Let's begin with the starting design and how it sat. It was a small helical protein of 69 residues, placed against an arabinose-binding domain-containing protein from Actinomycetes, annotated as alpha-L-arabinofuranosidase B; the chain shown may be one domain of it. Please keep in mind that every structure and every binding result I describe came out of a model, and none was measured at the bench.

The target chain: MTRRPADGTPNFGIPVADGVTPYRLRSHNVADRYIRHWEFRGRIDANVTAPADSQFRIVTGLAGTGTVSLESTSNPGYYLRHKNYEIWVERNDGSTLYRNDASFFRPAGLADSTGVSFESFNFAGRYLRHDEQLLYVQVPSTATDRADATFHLE
The starting binder: MTKYEELKEMIKQFNENFKEISSEYVDEKEREEILAKHFVRGADQMLTVFKENNMTLEEFIETFKEVIQ

Here is the predicted structure of the unmutated complex.
């Protein structure tokens, strides 16, 4: 049985993740910076000269077909996941907890509907966002928070 | 980690996020919408755990009590 999101929201408007095409995720409000990993920590940086560090494959979410997961191109089998509210790139250990932590709904960007945001599967109302250069999952309380949680696929 | 330990962490996360939504979403209408999502998604996640682990209601209640001591 394909599991739908608990709030009844289907993912019909989200393209099926092909699992092959690498994407960069450009920050909406710091437009020269991209999501990347450095020493396994998720962050945003400009001038990422090792391209695979800022490239992620968008796959069917590890927690179910209603979500996506973001697999590092440079570390196959490693995904962006939240851990203690921080975003890290870590190896899939097969646990239910890991799969939930690495799964996100992908609504329209909170600050720009042409972009995307990533709502945590297991922390409803928390979004992947940058705070300065580092990535977290946090409640977006302000307009700045919503911009920090908005990204553009490239 | 055992499935029992994973269930305990899931319940803990559910309770922590309930508190976070309640305190951090200032707009009442937005907060109510997020809380509704949280409860519906949480219920669905817990039902999945019950089914996959063939848990009894008593086993679930005991796990819940352990988390919220």
């Amino acid at each position: 049985m394909t599991r739908r999101p608990a709030d009844g929201t289907p993912n019909f408007g989200i393209p099926v993740a092909d699992g092959v095409t690498p994407y960069r995720l450009r920050s909406h409000n710091v437009a020269d910076r991209y999501i990347r990993h450095w020493e396994f920590r998720g962050r945003i940086d400009a001038n990422v000269t090792a391209p695979a560090d800022s490239q992620f494959r968008i796959v069917t979410g590890l927690a179910g077909t209603g979500t996506v997961s973001l697999e590092s191109t440079s570390n196959p089998g490693y995904y962006l996941r939240h851990k203690n509210y921080e975003i890290w790139v870590e190896r899939n250990d097969g646990s239910t907890l890991y799969r939930n932590d690495a799964s996100f709904f992908r609504p329209a960007g909170l600050a720009d509907s042409t972009g995307v945001s990533f709502e945590s599967f297991n922390f409803a109302g928390r979004y992947l966002r940058h705070d300065e250069q580092l990535l977290y999952v946090q409640v977006p309380s302000t307009a700045t928070d919503r911009a920090d949680a908005t990204f553009h696929l490239e | 980690m055992t499935k029992y330990e994973e269930l305990k962490e899931m319940i803990k996360q559910f309770n922590e996020n309930f508190k976070e939504i309640s305190s951090e979403y200032v707009d009442e209408k937005e907060r109510e919408e997020i809380l509704a999502k949280h409860f519906v998604r949480g219920a669905d996640q817990m039902l999945t755990v019950f089914k996959e682990n063939n848990m009894t209601l008593e086993e679930f209640i005991e796990t819940f009590k352990e988390v919220i001591q």

The binder met the target through its first two helices and the loops beside them. On helix 1, Glu9 lay against target Leu97, and Glu6 hydrogen-bonded to the backbone of target Thr96. Further along, Asn17 touched target Phe123 and hydrogen-bonded to Arg126 and to the backbone of Ala124, while Glu20 formed a salt bridge with that same Arg126. In the loop after the helix, Tyr25 rested on target Gly125 and Val139. On helix 2, Arg41 formed salt bridges with target Asp7 and Glu119 and leaned on Phe105. That design was our first incumbent, meaning the best so far, and each mutant was built on the incumbent of its moment.

The first mutant carried Asn17 to Met and Arg41 to Trp. You have just heard what both old residues did: one hydrogen-bonded, the other paired its positive charge with target acids. With the two mutations in place, the binder was predicted to bind the target far less readily, so the incumbent stayed. The model reached no trustworthy placement, which leaves no new contacts to read. Both replacements gave up polar or charged groups that had partners, which may be the reason, though the pair can't be separated.

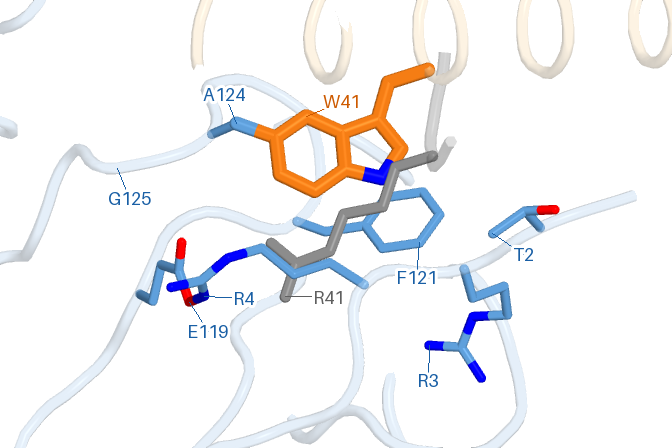
Arg41 to Trp, with the old side chain in gray, the new one in orange and target residues, including Glu119 and Phe121, in blue. Here and below, any dashes link polar atoms that lie close in one sampled model; the text goes by what most predictions agree on, which may be fewer bonds.

Next came Glu20 to Asp with Asp44 to Tyr. Glu20 held target Arg126 by a salt bridge; Asp44, on helix 2, had no steady contact. Once both mutations were made, the binder was predicted to grip the target more tightly than the incumbent did, and it took over that role. Asp20 kept the salt bridge and added a hydrogen bond to target Tyr85. Tyr44 now lay against target Thr65 and Phe121 and hydrogen-bonded to the backbone of Ala63. An aromatic ring beside Phe121 probably helped, but the shorter acid came along with it.

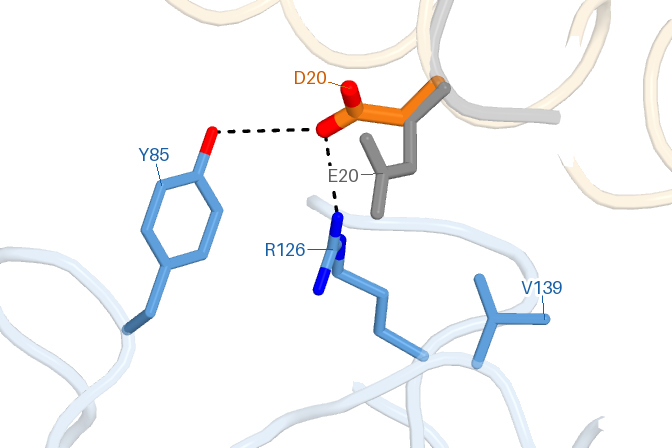
Glu20 to Asp, drawn with target residues Tyr85, Arg126 and Val139.

The following mutant paired Glu24 to Lys with Tyr44 back to Asp. Glu24, near the end of helix 1, formed a salt bridge with target Arg126 and packed against Val139; Tyr44 had the contacts I just described. The flag here was a possible no-op for affinity, by prediction, and the incumbent stayed. Lys24 still reached Val139 but put a positive charge near positive Arg126, and Asp44 touched nothing steadily. Two apparent losses cost little, then. New hydrogen bonds from Gln13 to target Asn122 and from Gln45 to the backbone of Phe121 may have compensated.

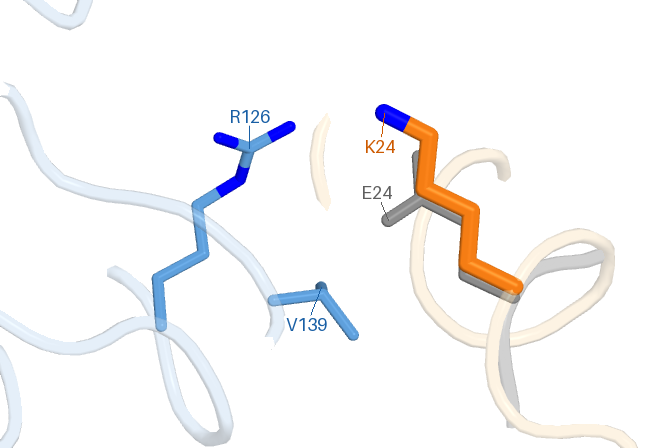
Glu24 to Lys, drawn with target residues Arg126 and Val139.

Then Gln13 to Glu, with Tyr44 to Gly. Gln13, on helix 1, packed on target Phe123, and Tyr44 still had its place by Thr65 and Phe121. This mutant was predicted likely to be a much poorer binder than the incumbent, which was kept. No reliable pose emerged, so the contacts can't tell us why. Glycine has no side chain to replace the tyrosine ring, and that may have contributed.

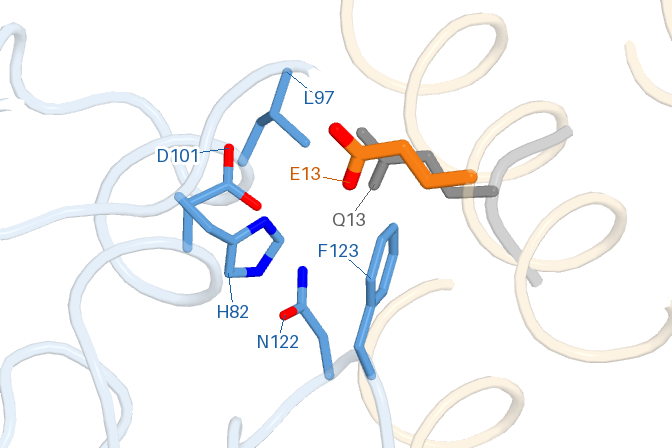
Gln13 to Glu, drawn with target residues His82, Leu97, Asp101, Asn122 and Phe123.

Now a single mutation, His38 to Gln. His38, on helix 2, only grazed target Ala124. With glutamine there, the binder was predicted to bind the target less readily, and the incumbent stayed. Yet Gln38 packed on Ala124 and hydrogen-bonded to the backbone of both Asn122 and Ala124. The local contacts looked richer, so they don't explain the result. Elsewhere, Arg41 lost its packing on target Phe121 and Gln45 its hydrogen bond to Asn100, which may have outweighed the gain.

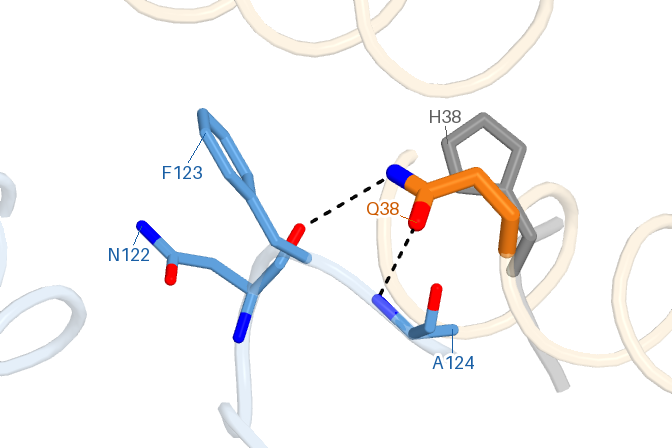
His38 to Gln, drawn with target residues Asn122, Phe123 and Ala124.

Glu24 came up again, this time to Leu, together with Val49 to His. Glu24 had its salt bridge to target Arg126 and its packing on Val139; Val49, on helix 2, packed on Thr96. Once these were made, the binder was predicted to hold the target more tightly than the incumbent, and it replaced it. Leu24 kept Val139 and gave up the salt bridge, while Asn17 regained a hydrogen bond to Arg126. His49 still packed on Thr96. A greasy leucine plausibly suits a valine neighbor, although the histidine might share the credit.

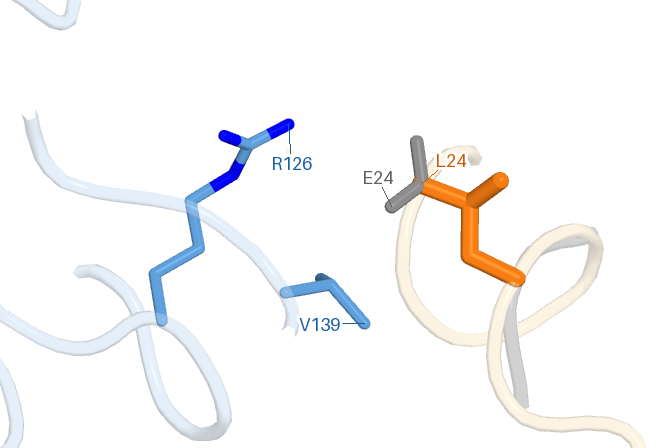
Glu24 to Leu, drawn with target residues Arg126 and Val139.

The next mutant had Met10 to Leu and Ile34 to Leu. Met10 packed on target Thr96 and Leu97, and Ile34, on helix 2, packed on Ala124. The flag was a possible large loss of affinity, by prediction; the incumbent stayed. Leu10 kept both its neighbors, while Leu34 made only slight contact with Ala124 and Gly125. Asn17 also lost its hydrogen bonds to target Arg126 and the backbone of Ala124. Those lost bonds may account for much of the drop, but we can't say which leucine was to blame.

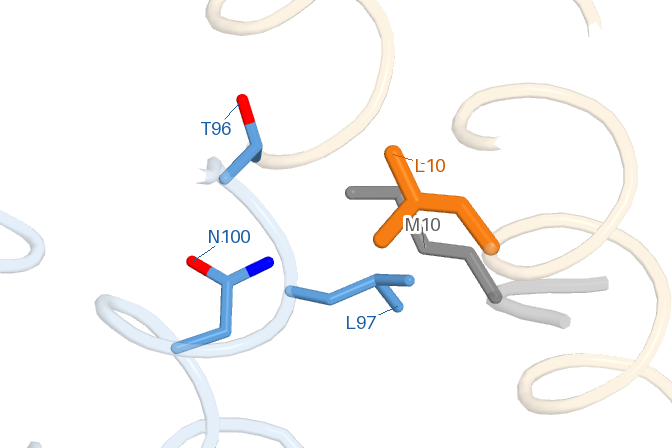
Met10 to Leu, drawn with target residues Thr96, Leu97 and Asn100.

Ile34 returned, now to Tyr, with Arg41 to Phe. Ile34 packed on target Ala124; Arg41 packed on Phe105 and Phe121 and formed a salt bridge with Glu119. The mutant was predicted likely to be a poorer binder than the incumbent, so nothing was carried forward. Tyr34 found new company, packing on target Glu119 and Gly125 and hydrogen-bonding to Tyr127. Phe41 kept both aromatic neighbors. What it couldn't offer was a positive charge for Glu119, one possible reason for the loss.

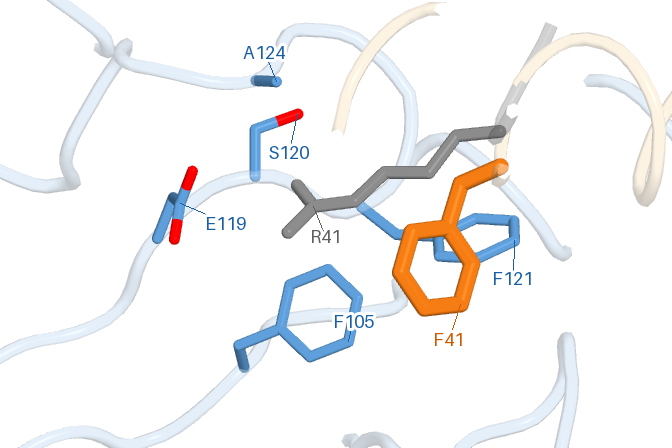
Arg41 to Phe, drawn with target residues Phe105, Glu119, Ser120, Phe121 and Ala124.

After that, Asn17 to Met appeared again, alongside Glu52 to Gln. Asn17 had its hydrogen bonds to target Arg126 and the backbone of Ala124; Glu52, far along helix 2, formed a salt bridge with Arg99 and a hydrogen bond to Thr96. With both changed, the binder was predicted to bind far less readily, and the incumbent stayed. Again the model gave no pose worth reading. Methionine can't replace asparagine's polar side chain, and this was its second poor showing, though it had a partner each time.

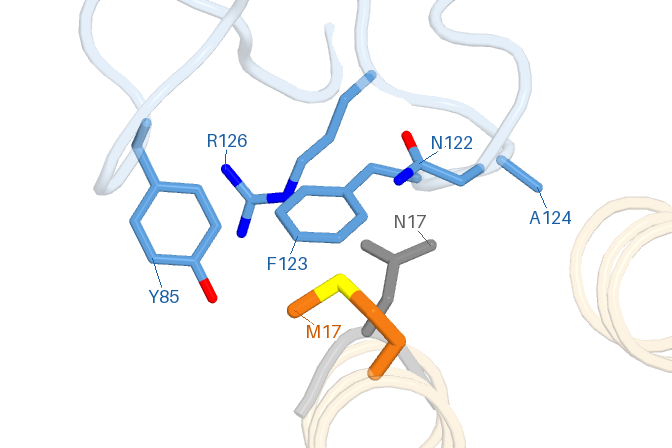
Asn17 to Met, drawn with target residues Tyr85, Asn122, Phe123, Ala124 and Arg126.

Here is a triple: His38 to Gln once more, Ala43 to Ile and Leu57 to Lys. His38 brushed target Asn122 and Ala124; Ala43 and Leu57 had no steady target contact. Once all three were made, the binder was predicted to grip the target more tightly than the incumbent did, and it became the new one. Gln38 again hydrogen-bonded to the backbone of Asn122 and Ala124, while Ile43 and Lys57 still touched nothing steadily. Gln13 gained a hydrogen bond to target Asp101. The same glutamine had fared worse alone in an earlier background, so the contacts don't settle where the gain came from.

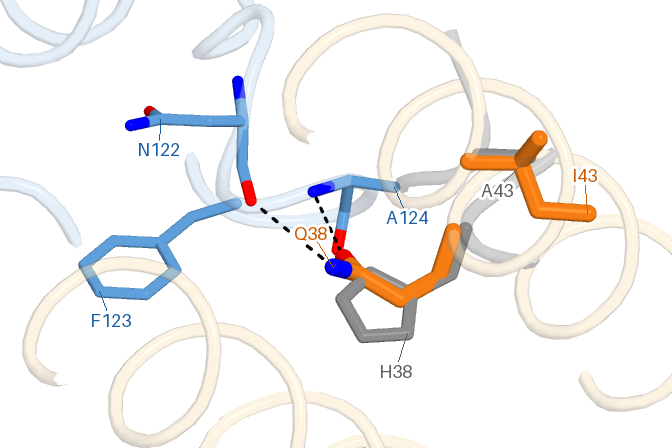
His38 to Gln and Ala43 to Ile, drawn with target residues Asn122, Phe123 and Ala124.

Another triple followed: Arg41 to Val, Asn53 to His and Asn54 to Gly. Arg41 packed on target Phe105, Phe121 and Ala124, with a salt bridge to Glu119 and a hydrogen bond to the backbone of Ser120. Asn53 grazed Thr96, and Asn54 touched nothing steadily. The flag was a possible large loss of affinity, by prediction, and the incumbent held. The whole pose shifted: Val41 only brushed Phe121, and Tyr25 lost its packing on Gly125. Valine is short and uncharged, so losing the arginine may have hurt, but three mutations were mixed together.

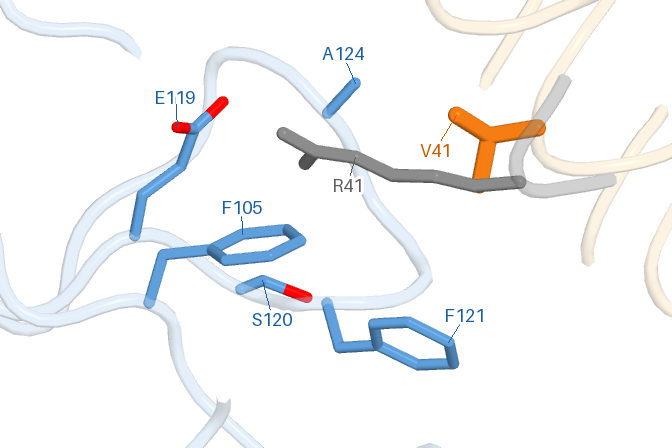
Arg41 to Val, drawn with target residues Phe105, Glu119, Ser120, Phe121 and Ala124.

Next, Glu16 to Gln with Asn53 to His. Glu16 made light contact with target Tyr85, and Asn53 with Thr96. This one was predicted likely to be a poorer binder than the incumbent, which stayed. At both positions the new residue touched the same neighbor just as lightly. The visible damage was elsewhere: Gln13 lost its hydrogen bonds to target Asp101 and Asn122, a possible reason for the drop.

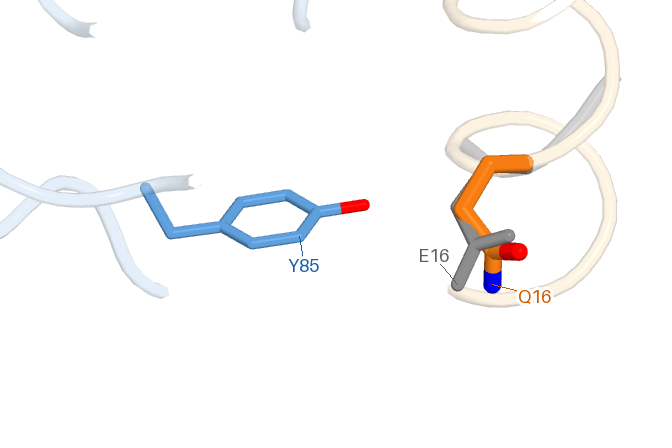
Glu16 to Gln, drawn with target residue Tyr85.

Then a single mutation, Gln45 to Ile, on helix 2. Gln45 packed on target Asn100 and hydrogen-bonded to it. With isoleucine there, the binder was predicted to bind the target more readily, and it became the incumbent. Ile45 lost the hydrogen bond but packed on Asn100, Phe121 and Asn122. Since nothing else changed, the gain belongs to this mutation, probably because a nonpolar side chain suits Phe121.

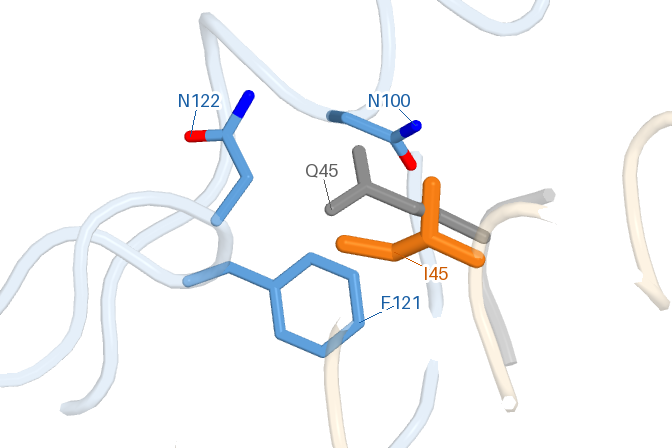
Gln45 to Ile, drawn with target residues Asn100, Phe121 and Asn122.

The next mutant took Glu9 to Arg, Lys37 to Asn and Glu52 to Leu. Glu9 packed on target Leu97, Lys37 grazed Glu119 and Ala124, and Glu52 held its salt bridge with Arg99. Once these were made, the binder was predicted to grip the target far more loosely than the incumbent, which stayed. Arg9 still packed on Leu97, Asn37 still brushed Ala124, and Leu52 made only faint contact with Thr96 and Arg99. Losing the negative charge opposite Arg99 is a likely contributor.

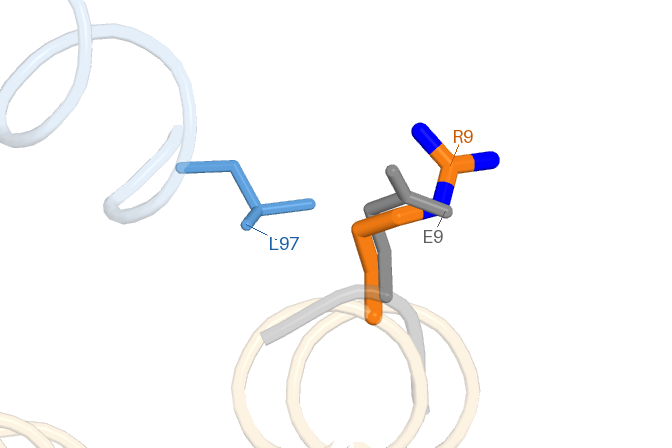
Glu9 to Arg, drawn with target residue Leu97.

Glu6 to Ile and Tyr25 to Phe came together. Glu6 lightly touched target Ser95, Thr96 and Leu97; Tyr25 packed on Gly125 and Val139 and hydrogen-bonded to the backbone of Gly125. The flag was a possible large loss of affinity, again a prediction, and the incumbent stayed. Ile6 brushed only Leu97, and Phe25 only Ser141. Phenylalanine lacks tyrosine's polar hydroxyl, which may be why that anchor failed, though Ile6 can't be ruled out.

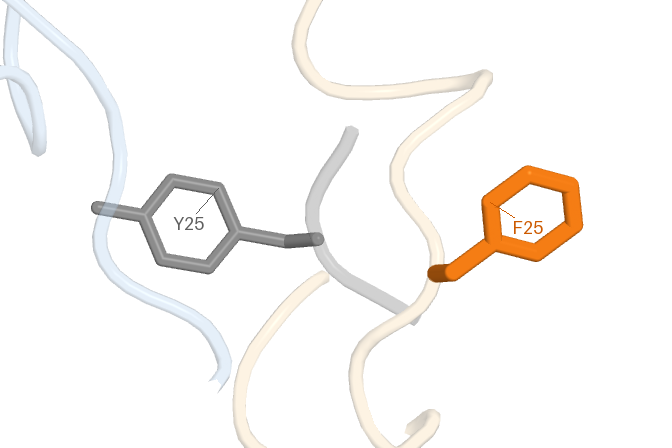
Tyr25 to Phe, with the old binder laid onto the new pose and no target residue close enough to be drawn.

Arg41 to Val returned, with Glu62 to Asn on helix 3. Arg41 still had its aromatic neighbors, its salt bridge to target Glu119 and hydrogen bonds to the backbone of Ser120 and Phe121; Glu62 touched nothing steadily. This mutant was predicted likely to be on par with the incumbent, which was kept. Val41 packed on Phe121 alone, while Lys37 picked up Phe105 and Glu52 hydrogen-bonded to Thr96. Those gains may have offset the loss. So valine at 41 needn't be ruinous, at least with Ile45 now beside Phe121.

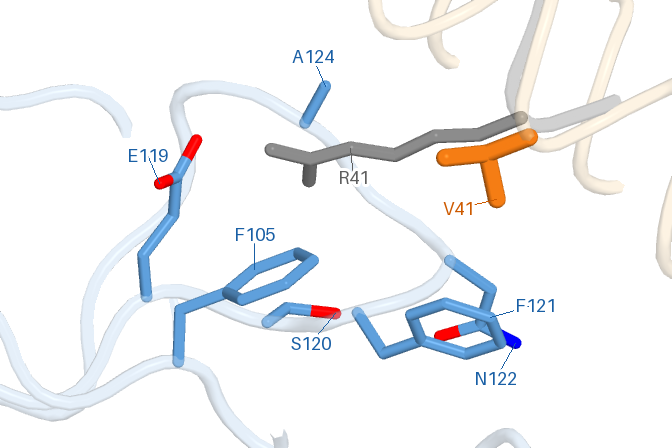
Arg41 to Val, drawn with target residues Phe105, Glu119, Ser120, Phe121, Asn122 and Ala124.

Next, Gln38 to Ile, alone. Gln38 packed on target Ala124 and hydrogen-bonded to the backbone of Asn122 and Ala124. With isoleucine there, the binder was predicted to bind the target far less readily, and the incumbent stayed. Ile38 only brushed Ala124, and Tyr25 lost its contacts with Gly125 and Val139. An isoleucine side chain can't hydrogen-bond, which probably explains the local loss.

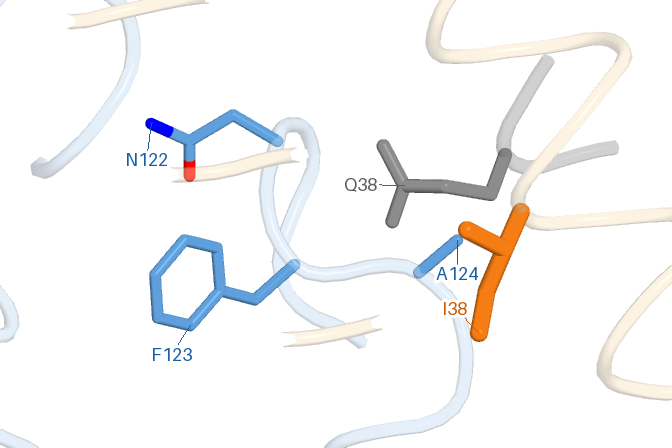
Gln38 to Ile, drawn with target residues Asn122, Phe123 and Ala124.

Then Asp20 to Val, Ile34 to Val and Gln38 to Lys. Asp20 formed the salt bridge with target Arg126, Ile34 packed on Ala124, and Gln38 held the backbone nearby. Once all three were made, the binder was predicted to grip the target far more loosely than the incumbent, which stayed. The model offered no dependable pose. Valine can't answer the positive charge of Arg126, one plausible cause among three.

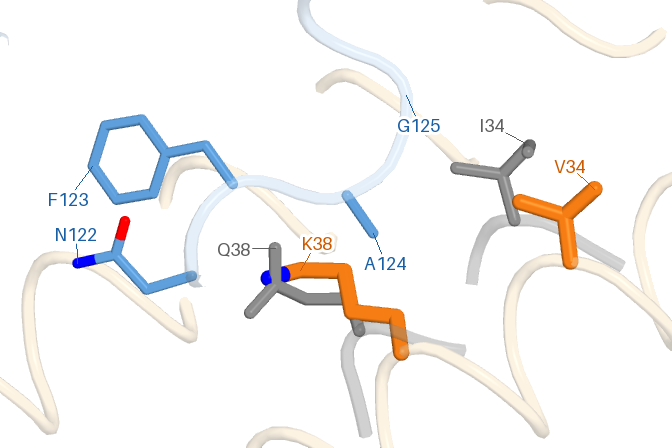
Gln38 to Lys and Ile34 to Val, drawn with target residues Asn122, Phe123, Ala124 and Gly125.

That was the last mutant, so the overall best was the incumbent created by Gln45 to Ile. It differed from the start by Glu20 to Asp, Glu24 to Leu, His38 to Gln, Ala43 to Ile, Asp44 to Tyr, Gln45 to Ile, Val49 to His and Leu57 to Lys, and it was predicted to bind far better than the starting design.

The final binder: MTKYEELKEMIKQFNENFKDISSLYVDEKEREEILAKQFVRGIYIMLTHFKENNMTKEEFIETFKEVIQ

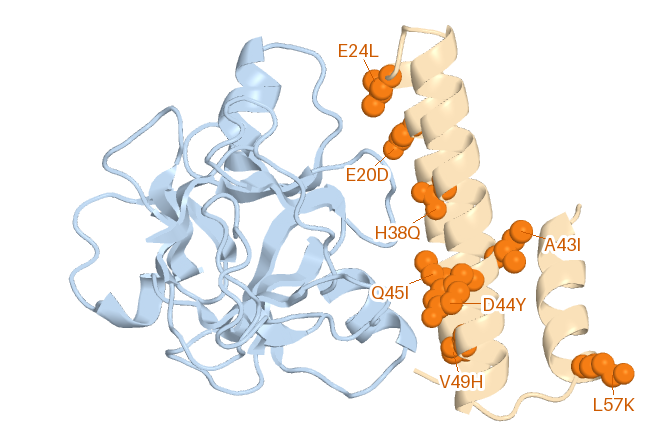
The whole final complex, with the target in pale blue, the binder in pale orange and the side chains that differ from the start as orange spheres.

So what did this target want from a binder, as far as the predictions go? The clearest lessons came from single mutations in the later backgrounds. They favored a nonpolar side chain at 45, against target Phe121, and a polar glutamine rather than isoleucine at 38, where the target's backbone at Asn122 and Ala124 offered hydrogen bonds. Even so, glutamine's advantage over histidine depended on background.

The rest rested on mutations made together. The predictions favored keeping asparagine at 17, an acid at 20 facing Arg126, tyrosine at 25 by Gly125 and Val139, and an acid at 52 facing Arg99. Isoleucine at 34 outlasted leucine, tyrosine and valine. At 24, leucine against Val139 looked best, though lysine cost little. Tyrosine at 44 arrived with a gain, yet going back to aspartate was nearly neutral. Arginine at 41 suited Glu119 and its aromatic neighbors, but valine was tolerated once.

What to avoid, then: stripping out polar or charged groups that have partners on the target, and judging a mutation by its own contacts alone, since several losses showed up elsewhere in the interface.